Scientist: The site centers on an aspartate between two prolines, in a loop of glucose-inhibited division protein B from Chromatocurvus halotolerans. The binder is an antibody Fv.

The target is: MRHAAIIVALLSLIACTGDNAADVTLAQLAAQQDDYAGRQVVVSGTLRSHPDPLHYWIEDDAYHRVELDFPGDLTGREGEPLTVRGRFRYQPDRGRSIKVVSLE

The starting design is: VH: EVKLVESGGGLVQPGGSLRLACATSGFTFSKYVMSWVRQPPGKALEWLGFIHSSKYGETTEYSASVKGRFTISRDNSQSSLYLQMNTLRAEDSATYYCARPGNTTIESTGYWGQGTLVTVSA VL: DIVMTQSPSSLAVSAGEKVTMNCKSSQSVFGWSSERHYLAWYQQKPGQSPKLLIYWASTRQSGVPDRFTGSGSGTDFALTISSVQAEDLAVYYCKQSYPTTTFGGGTKLEIK

Modelled complex:
């Protein structure tokens, strides 16, 4: 009698990288800001700025907003559609921002 | 000796247009963001919009109450700020101020003109 | 747009008294990149243009007396005058500039 015990180890390797970003809308970020806090996101909106002091955000047509923490230069791009990838941040006393990794 | 002097106010009919000017001196005008603010008689201050410095492309932002009707512009060679007001309504009657931040790194408007009165009445 | 709510709408006090007036924003006025609250206080004396008192919520503008103190964070802010003087008769406005600019309705201070 042959006894062939084949142990098939099913190794499902889900490669979770730190770059797995959730595709979201600004409305989703506003409605679920606690759920997305600390997560990588990709989100689109229209670029806006305020000069006093200079800061930038993106917004949708319903005025859901997120500040952009971006070290690069956005001067003169106001009114453009922008897609940003980065870490979403939210605190009740600080609001919503994205620490931008890249513009896509 | 920062100086801001508004002019061009007056009586205008509903639906009319008016152009306000703000003559400036005592600072390098092109380096500063400039704002327009109004105050109806006996009422609160209302921000209308700003125009960015030349370094930041002179982009503009407007309050919802005037967006599409008012246009802010600047002439850096004349150190002058302008407000073009179109489609005027009775609720646009106010004293109009131009204003500048206190220094180059502040979030706040620190210098104000004396204002110019606009009255919209039939 | 962010709504700025000031309270009380008016008050009257004797000279030397301490007063506190409040300003509440409908949303945070904190700028993440600058780490500052974009909140300012203005004084407008009768017949005069507004004068900046406080910016970044708590920083006094140059030449403003020490009796004026700004405080608060997030959405809740206050202006305190530690010992009111006769020349402090004015309407006081808070202003936010994040992301756009709006003023509060004002607090009228009268001196008995």
């Amino acid at each position: 009698m042959r006894h062939a015990a084949i142990i098939v180890a099913l190794l499902s390797l889900i490669a979770c990288t730190g770059d797995n970003a959730a595709d979201v809308t600004l409305a989703q970020l506003a409605a679920q800001q606690d759920d997305y806090a600390g997560r990588q996101v990709v989100v689109s909106g229209t670029l806006r700025s305020h000069p006093d002091p200079l800061h930038y955000w993106i917004e949708d047509d319903a005025y859901h907003r997120v500040e952009l923490d971006f070290p690069g230069d956005l001067t003169g791009r106001e009114g453009e559609p922008l897609t940003v990838r980065g870490r979403f941040r939210y605190q009740p006393d600080r609001g919503r921002s994205i620490k931008v990794v890249s513009l896509e | 000796e920062v100086k801001l002097v508004e002019s061009g106010g007056g009586l205008v009919q509903p639906g009319g247009s008016l152009r306000l000017a703000c003559a400036t001196s005592g600072f390098t005008f092109s380096k500063y963001v400039m704002s327009w603010v109004r105050q109806p008689p006996g009422k609160a201050l209302e921000w209308l919009g700003f125009i960015h410095s030349s370094k930041y492309g002179e982009t503009t932002e407007y309050s919802a109450s005037v967006k599409g009707r008012f246009t802010i512009s600047r002439d850096n060679s004349q150190s002058s700020l302008y407000l073009q007001m179109n489609t005027l309504r009775a609720e646009d009657s106010a004293t109009y101020y131009c204003a500048r931040p206190g220094n180059t790194t502040i979030e706040s408007t620190g210098y104000w003109g004396q204002g110019t009165l606009v009255t919209v009445s039939a | 747009d962010i709504v700025m709510t000031q309270s009380p709408s008016s008050l009257a006090v004797s000279a030397g008294e301490k007063v506190t007036m409040n300003c509440k924003s409908s949303q945070s006025v904190f700028g993440w990149s600058s780490e500052r609250h974009y909140l300012a206080w203005y004084q407008q004396k009768p017949g005069q243009s507004p004068k900046l008192l406080i910016y970044w919520a708590s920083t006094r503008q140059s030449g403003v007396p020490d009796r004026f103190t700004g405080s608060g964070s997030g959405t809740d802010f206050a202006l305190t005058i530690s010992s009111v003087q006769a020349e402090d008769l004015a309407v006081y406005y808070c202003k936010q500039s994040y992301p756009t600019t709006t003023f509060g309705g004002g607090t009228k201070l009268e001196i008995k």

How do they meet?

Colleague: Every structure and effect here is computed, not measured experimentally. Numbering is sequential along each chain, with HC marking the binder's heavy chain and LC its light chain. HC loops and LC CDR3 surround the target's H50 to H55 stretch, which includes that aspartate, D52. LC CDR1 reaches target E67 and the R89 to S97 hairpin, while HC E61 forms a salt bridge with target R48.

Scientist: Does HC V33->A with LC S97->T raise, lower or preserve binding?

Colleague: It raises predicted binding greatly, and this variant becomes the parent. HC A33 still rests against target P51. In CDR3, LC T97 keeps the serine's hydrogen bond to the target D52 backbone, and adds contact with target H50 and a backbone bond to H55, although LC Y98 loses a bond to target E67. The added methyl may improve the fit, but either mutation could contribute.

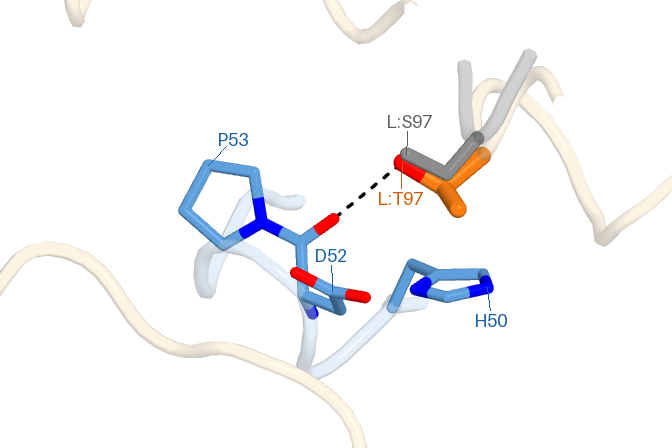
LC S97->T beside target H50, D52 and P53, with the old side chain gray, the new one orange and target residues blue. In every panel, a dashed line is a polar contact in that particular model; the text follows the consensus of the predictions, so the two can differ.

Scientist: Does HC F50->M with HC T104->G outperform the parent?

Colleague: No, it is predicted to underperform badly. The CDR2 phenylalanine lies against target H50 and P51, whereas methionine reaches only P51, and LC T97 loses its H50 contact too. HC 104, in CDR3, only grazes the target either way. Losing the flat ring is a plausible cause, though glycine could also loosen CDR3.

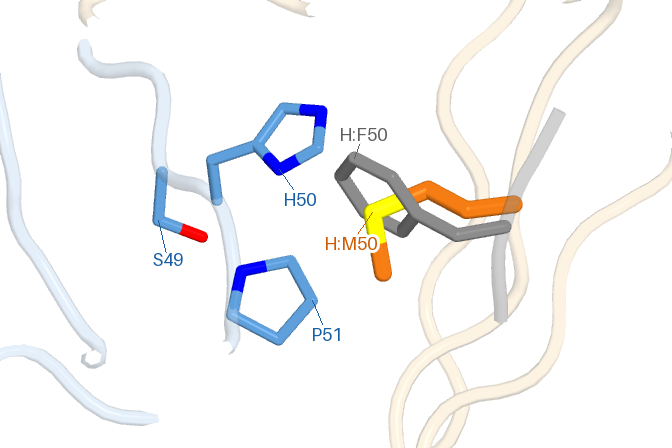
HC F50->M with target S49, H50 and P51.

Scientist: If we introduce HC Y56->R and LC T100->S, should we expect improvement?

Colleague: Yes, improvement is expected, and both carry forward. In CDR2, HC R56 keeps the tyrosine's contacts with target L54 and T75 and adds hydrogen bonds to target Y56 and T75. Arginine suits such a mixed surface, with its aliphatic stem and polar tip. LC 100 hardly meets the target before or after.

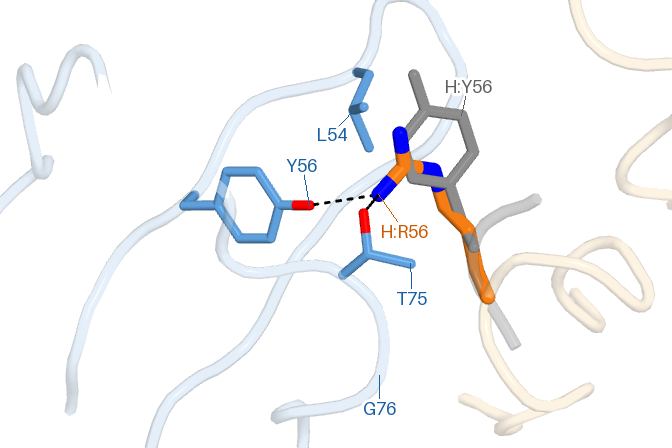
HC Y56->R among target L54, Y56, T75 and G76.

Scientist: Does LC S28->R with LC S100->P reduce affinity?

Colleague: Yes, predicted affinity drops sharply. LC S28, in CDR1, hydrogen-bonds to the backbone of target D93 and R94. Arginine spreads along target P92 to G95 and bonds to the P92 backbone instead, bringing positive charge near R94. LC P100 only brushes target R65 but could distort CDR3, so the blame is unresolved.

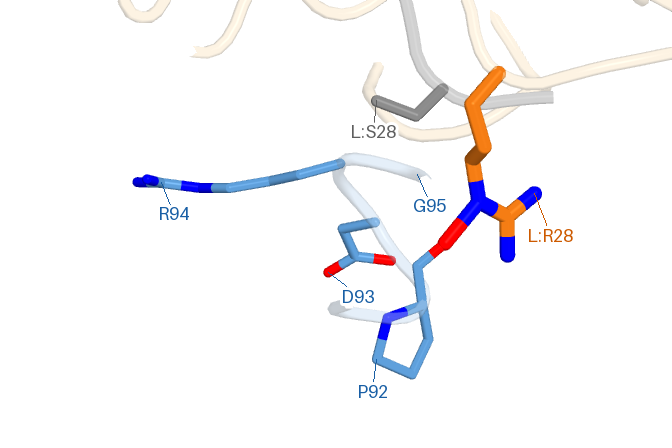
LC S28->R along target P92, D93, R94 and G95.

Scientist: Is HC F50->Y with LC K95->Y a gain or a loss?

Colleague: A predicted loss. HC Y50 keeps the ring contacts and adds a hydrogen bond to target H50, but LC Y95 gives up the lysine's salt bridge with target D52. LC P99 also leaves target W57, while LC D1 gains a salt bridge with target R65. The new bonds apparently don't cover the cost of the pair.

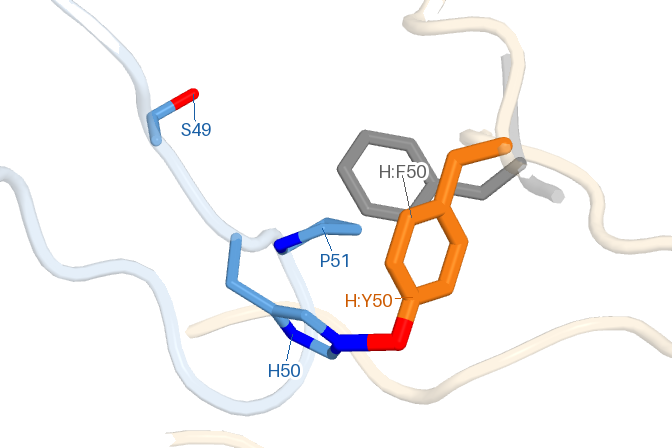
HC F50->Y near target S49, H50 and P51.

Scientist: What does LC T97->A alone do to binding?

Colleague: It lowers it, the predictions say. Alanine keeps the main-chain bond to target H55 but loses the contacts with target H50 and D52, including the hydrogen bond to the D52 backbone. That suggests threonine's side chain earns its place, offering both a hydroxyl and a methyl to this loop.

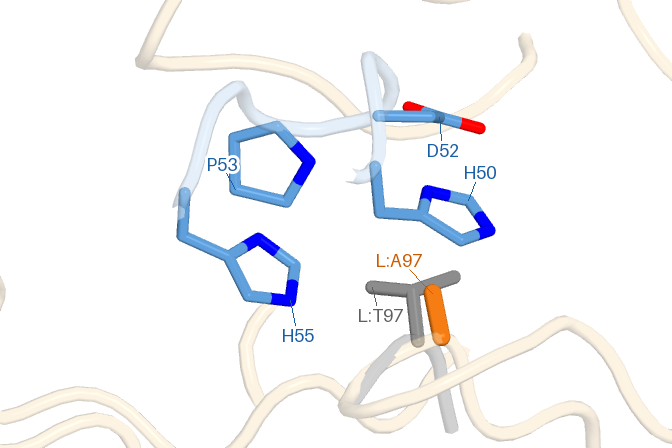
LC T97->A beside target H50, D52, P53 and H55.

Scientist: Does LC Y98->I beat the parent?

Colleague: No, they are predicted to perform alike, so the tyrosine stays. Its ring lies against target H55 and E67, and it hydrogen-bonds to the E67 backbone. Isoleucine makes just a main-chain bond to H55. The contacts don't explain why that exchange costs so little.

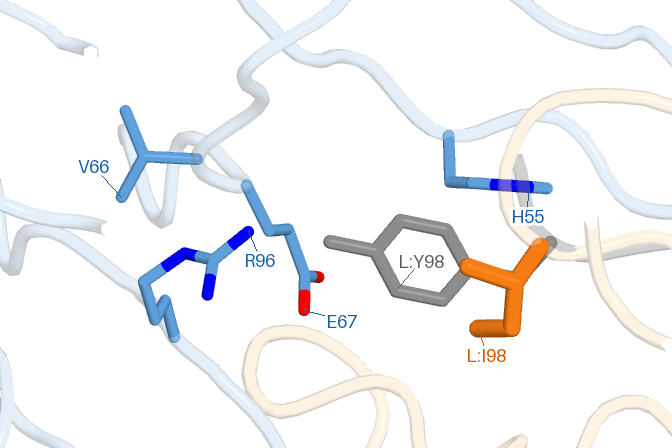
LC Y98->I with target H55, V66, E67 and R96.

Scientist: Should we expect HC F50->I with LC S28->D to help?

Colleague: No, expect a steep decline. HC I50 keeps target P51 but loses H50, as methionine does. Nearby, HC A33 loses target P51 and HC H52 loses a hydrogen bond to target S49. LC D28 drops the serine's bonds to the target backbone, perhaps because a carboxylate cannot donate to carbonyls. Both patches suffer, so either may be responsible.

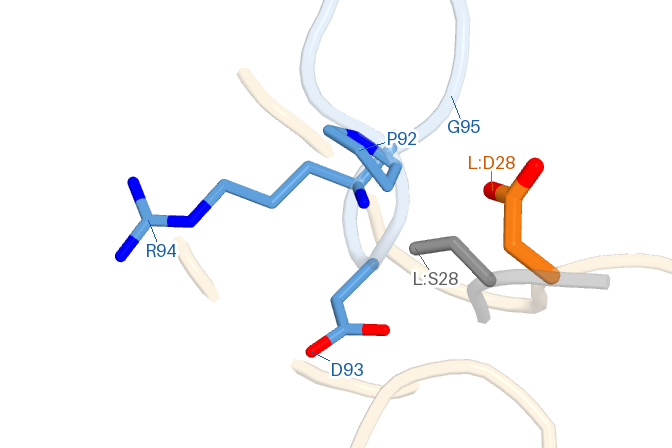
LC S28->D near target P92, D93, R94 and G95.

Scientist: Does HC F50->Y with LC T97->S weaken affinity?

Colleague: Yes, modelled affinity falls a long way. HC Y50 still covers target H50 and P51, now bonding to the target S49 backbone. LC S97 keeps the threonine's hydrogen bonds but loses its close fit against target H50 and D52. The missing methyl may matter, but the tyrosine appears in another losing variant and could share the blame.

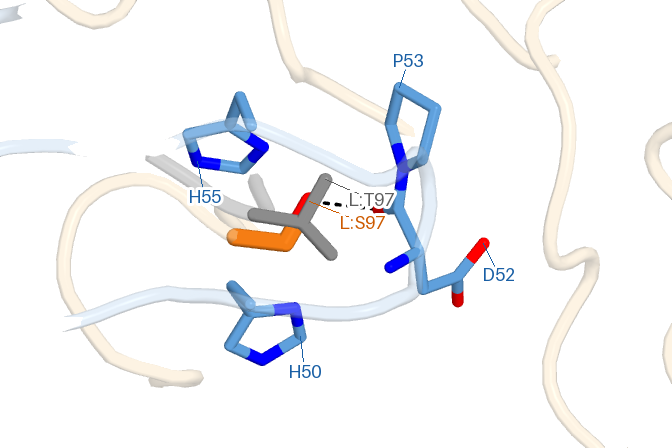
LC T97->S beside target H50, D52, P53 and H55.

Scientist: Gain or loss for LC F30->E?

Colleague: A large predicted loss. This CDR1 phenylalanine lies against target R94, an arrangement that can favor an aromatic ring. Glutamate makes only a main-chain bond to R94, with no salt bridge. LC S28 loses its bond to target D93, and LC W32 its bonds to target E67 and R94, despite a few new contacts elsewhere. The ring probably helps seat the whole loop.

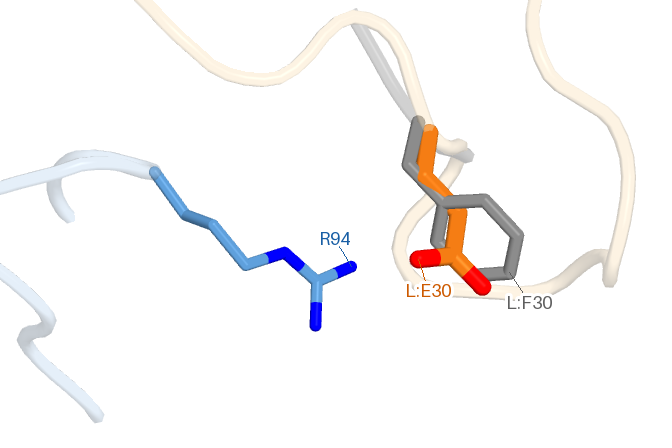
LC F30->E at target R94, with the old binder laid onto the new pose.

Scientist: Does reverting with LC S100->T raise, lower or preserve binding?

Colleague: It preserves predicted binding, and the parent keeps serine. Both residues only skim target H50. That suggests HC Y56->R supplies the gain in their shared variant.

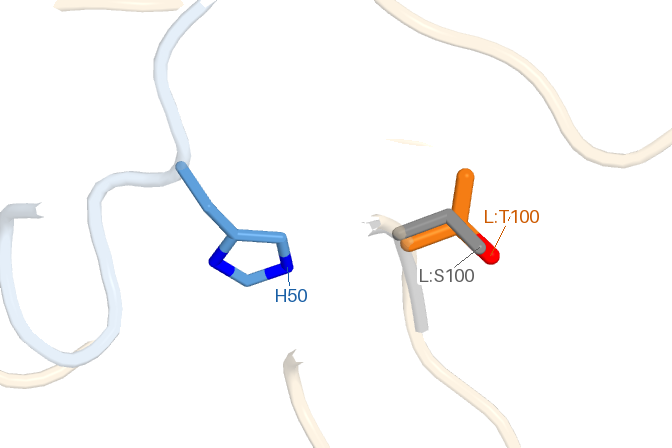
LC S100->T near target H50.

Scientist: Does LC P99->Y outperform the parent?

Colleague: Yes, by a wide predicted margin, and it joins the parent. Like the proline, this CDR3 tyrosine lies against target W57 and R65, but it also hydrogen-bonds to the target E67 backbone. A broad ring with a hydroxyl plausibly suits that aromatic and cationic strand surface. HC T59 gains contact with target G76 and a bond to E78, apparently with little harm from HC K67 nearing target R48 or LC S33 leaving target D69.

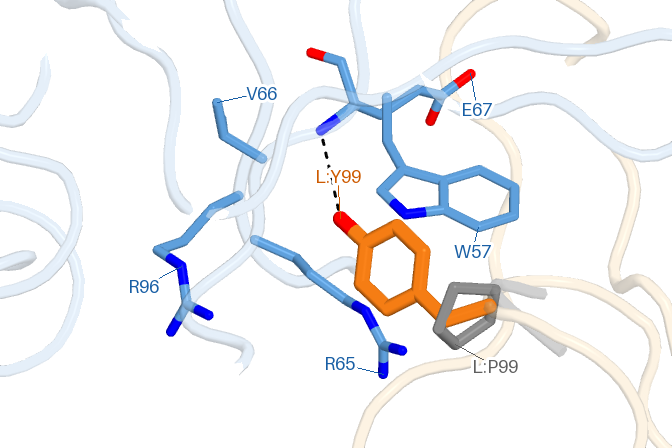
LC P99->Y among target W57, R65, V66, E67 and R96.

Scientist: With HC T59->H and HC E107->W, should the binder improve?

Colleague: No, expect no meaningful change, so neither is kept. HC H59 still touches target E78 but loses the threonine's hydrogen bond and its G76 contact. In CDR3, HC W107 reaches target P53 where glutamate has no steady partner, and HC R56 gains a salt bridge with target D73. The gains and losses may cancel.

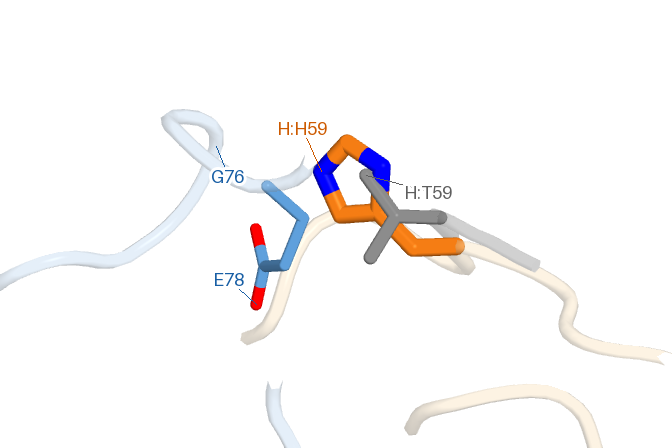
HC T59->H beside target G76 and E78.

Scientist: Does HC K55->T with HC R56->Q reduce affinity?

Colleague: No, computed affinity holds steady, and the parent stands. HC 55 just brushes target T75 either way. HC Q56 keeps target L54 but loses the arginine's contacts with target Y56 and T75. So those hydrogen bonds look dispensable in this pairing, and they may not fully explain arginine's advantage over tyrosine.

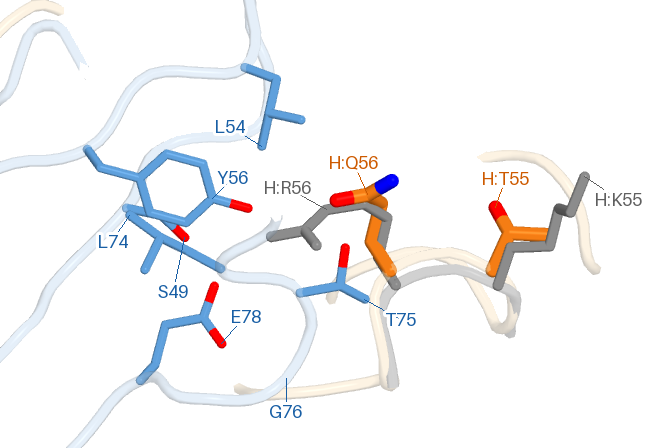
HC R56->Q and HC K55->T with target S49, L54, Y56, L74, T75, G76 and E78.

Scientist: Is LC S28->T a gain or a loss?

Colleague: Neither, it is a predicted wash, and serine stays. Threonine keeps the contact with target R94 and the bond to its backbone, while adding contact with D93 and a bond to the G95 backbone. Either small hydroxyl side chain seems to serve this turn.

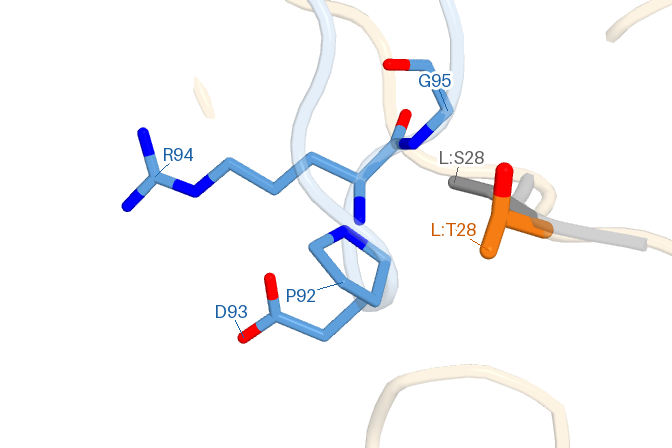
LC S28->T along target P92, D93, R94 and G95.

Scientist: Which way does HC T109->K move binding?

Colleague: Predicted binding is preserved, and the mutation is not kept. The CDR3 threonine hydrogen-bonds to target D52, while lysine finds no steady partner, and LC K95 loses its salt bridge with D52 as well. Why this costs so little is unclear, but neither bond seems essential.

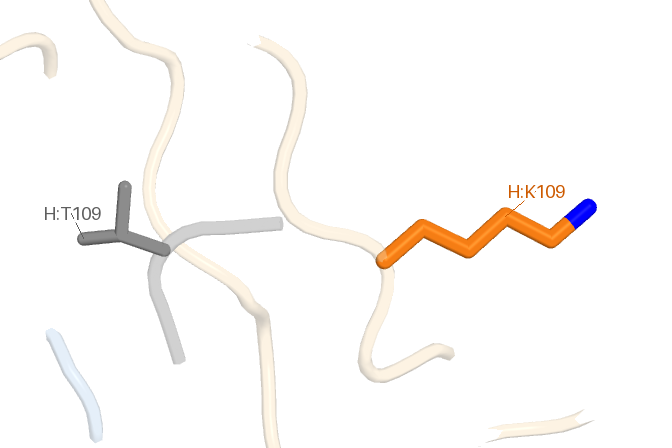
HC T109->K, with the old binder laid onto the new pose and no target residue close enough to draw.

Scientist: Does HC T109->W with LC K95->L do better than the parent?

Colleague: No, it is predicted to do far worse. HC W109 trades the bond to target D52 for contact with target H50 and P51, and LC L95 loses the salt bridge. LC T97 also loses its bond to the D52 backbone. Since the lysine variant tolerates losing the other D52 bonds, I suspect the bulky, greasy pair displaces the loop or leaves its aspartate in unsuitable surroundings.

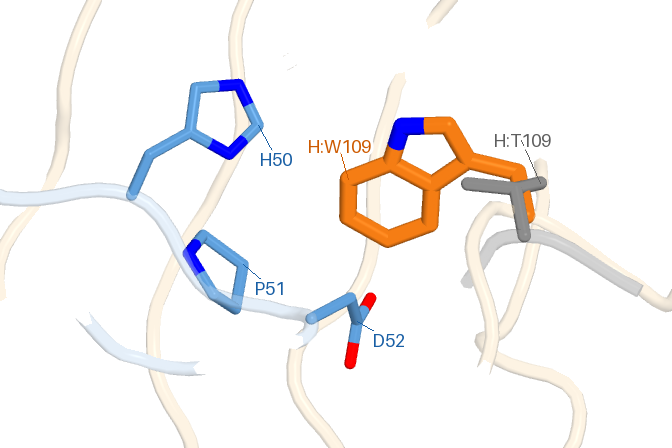
HC T109->W beside target H50, P51 and D52.

Scientist: Which design comes out best overall?

Colleague: The LC P99->Y variant, which also carries HC V33->A, HC Y56->R, LC S97->T and LC T100->S. It has a confidently modelled interface and is predicted to bind far better than the start.

Its sequence is: VH: EVKLVESGGGLVQPGGSLRLACATSGFTFSKYAMSWVRQPPGKALEWLGFIHSSKRGETTEYSASVKGRFTISRDNSQSSLYLQMNTLRAEDSATYYCARPGNTTIESTGYWGQGTLVTVSA VL: DIVMTQSPSSLAVSAGEKVTMNCKSSQSVFGWSSERHYLAWYQQKPGQSPKLLIYWASTRQSGVPDRFTGSGSGTDFALTISSVQAEDLAVYYCKQTYYSTTFGGGTKLEIK

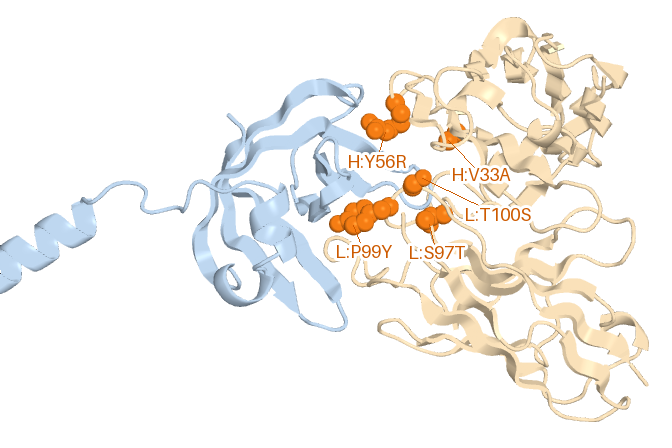
The final complex, with the target pale blue, the binder pale orange and side chains that differ from the start as orange spheres.

Scientist: So what does this target want from a binder?

Colleague: The predictions favor aromatic rings on its exposed side chains and small hydroxyls along its backbone. The clearest cases are LC Y99 against target W57 and R65, LC F30 against target R94, and LC T97 at the target H50 to H55 stretch. LC W32 makes broad contact with the hairpin, though no variant tests it. Phenylalanine looks preferable at HC 50, over target H50 and P51, but every replacement comes with a second mutation.

At LC 28 they favor serine or threonine. At HC 56, arginine appears to beat tyrosine, and glutamine serves alongside HC T55. LC 98 tolerates isoleucine, and LC 100 takes serine or threonine.

They argue against glutamate at LC 30 and alanine at LC 97 and, less certainly, against charge at LC 28 or large hydrophobic residues at LC 95 and HC 109, around target D52.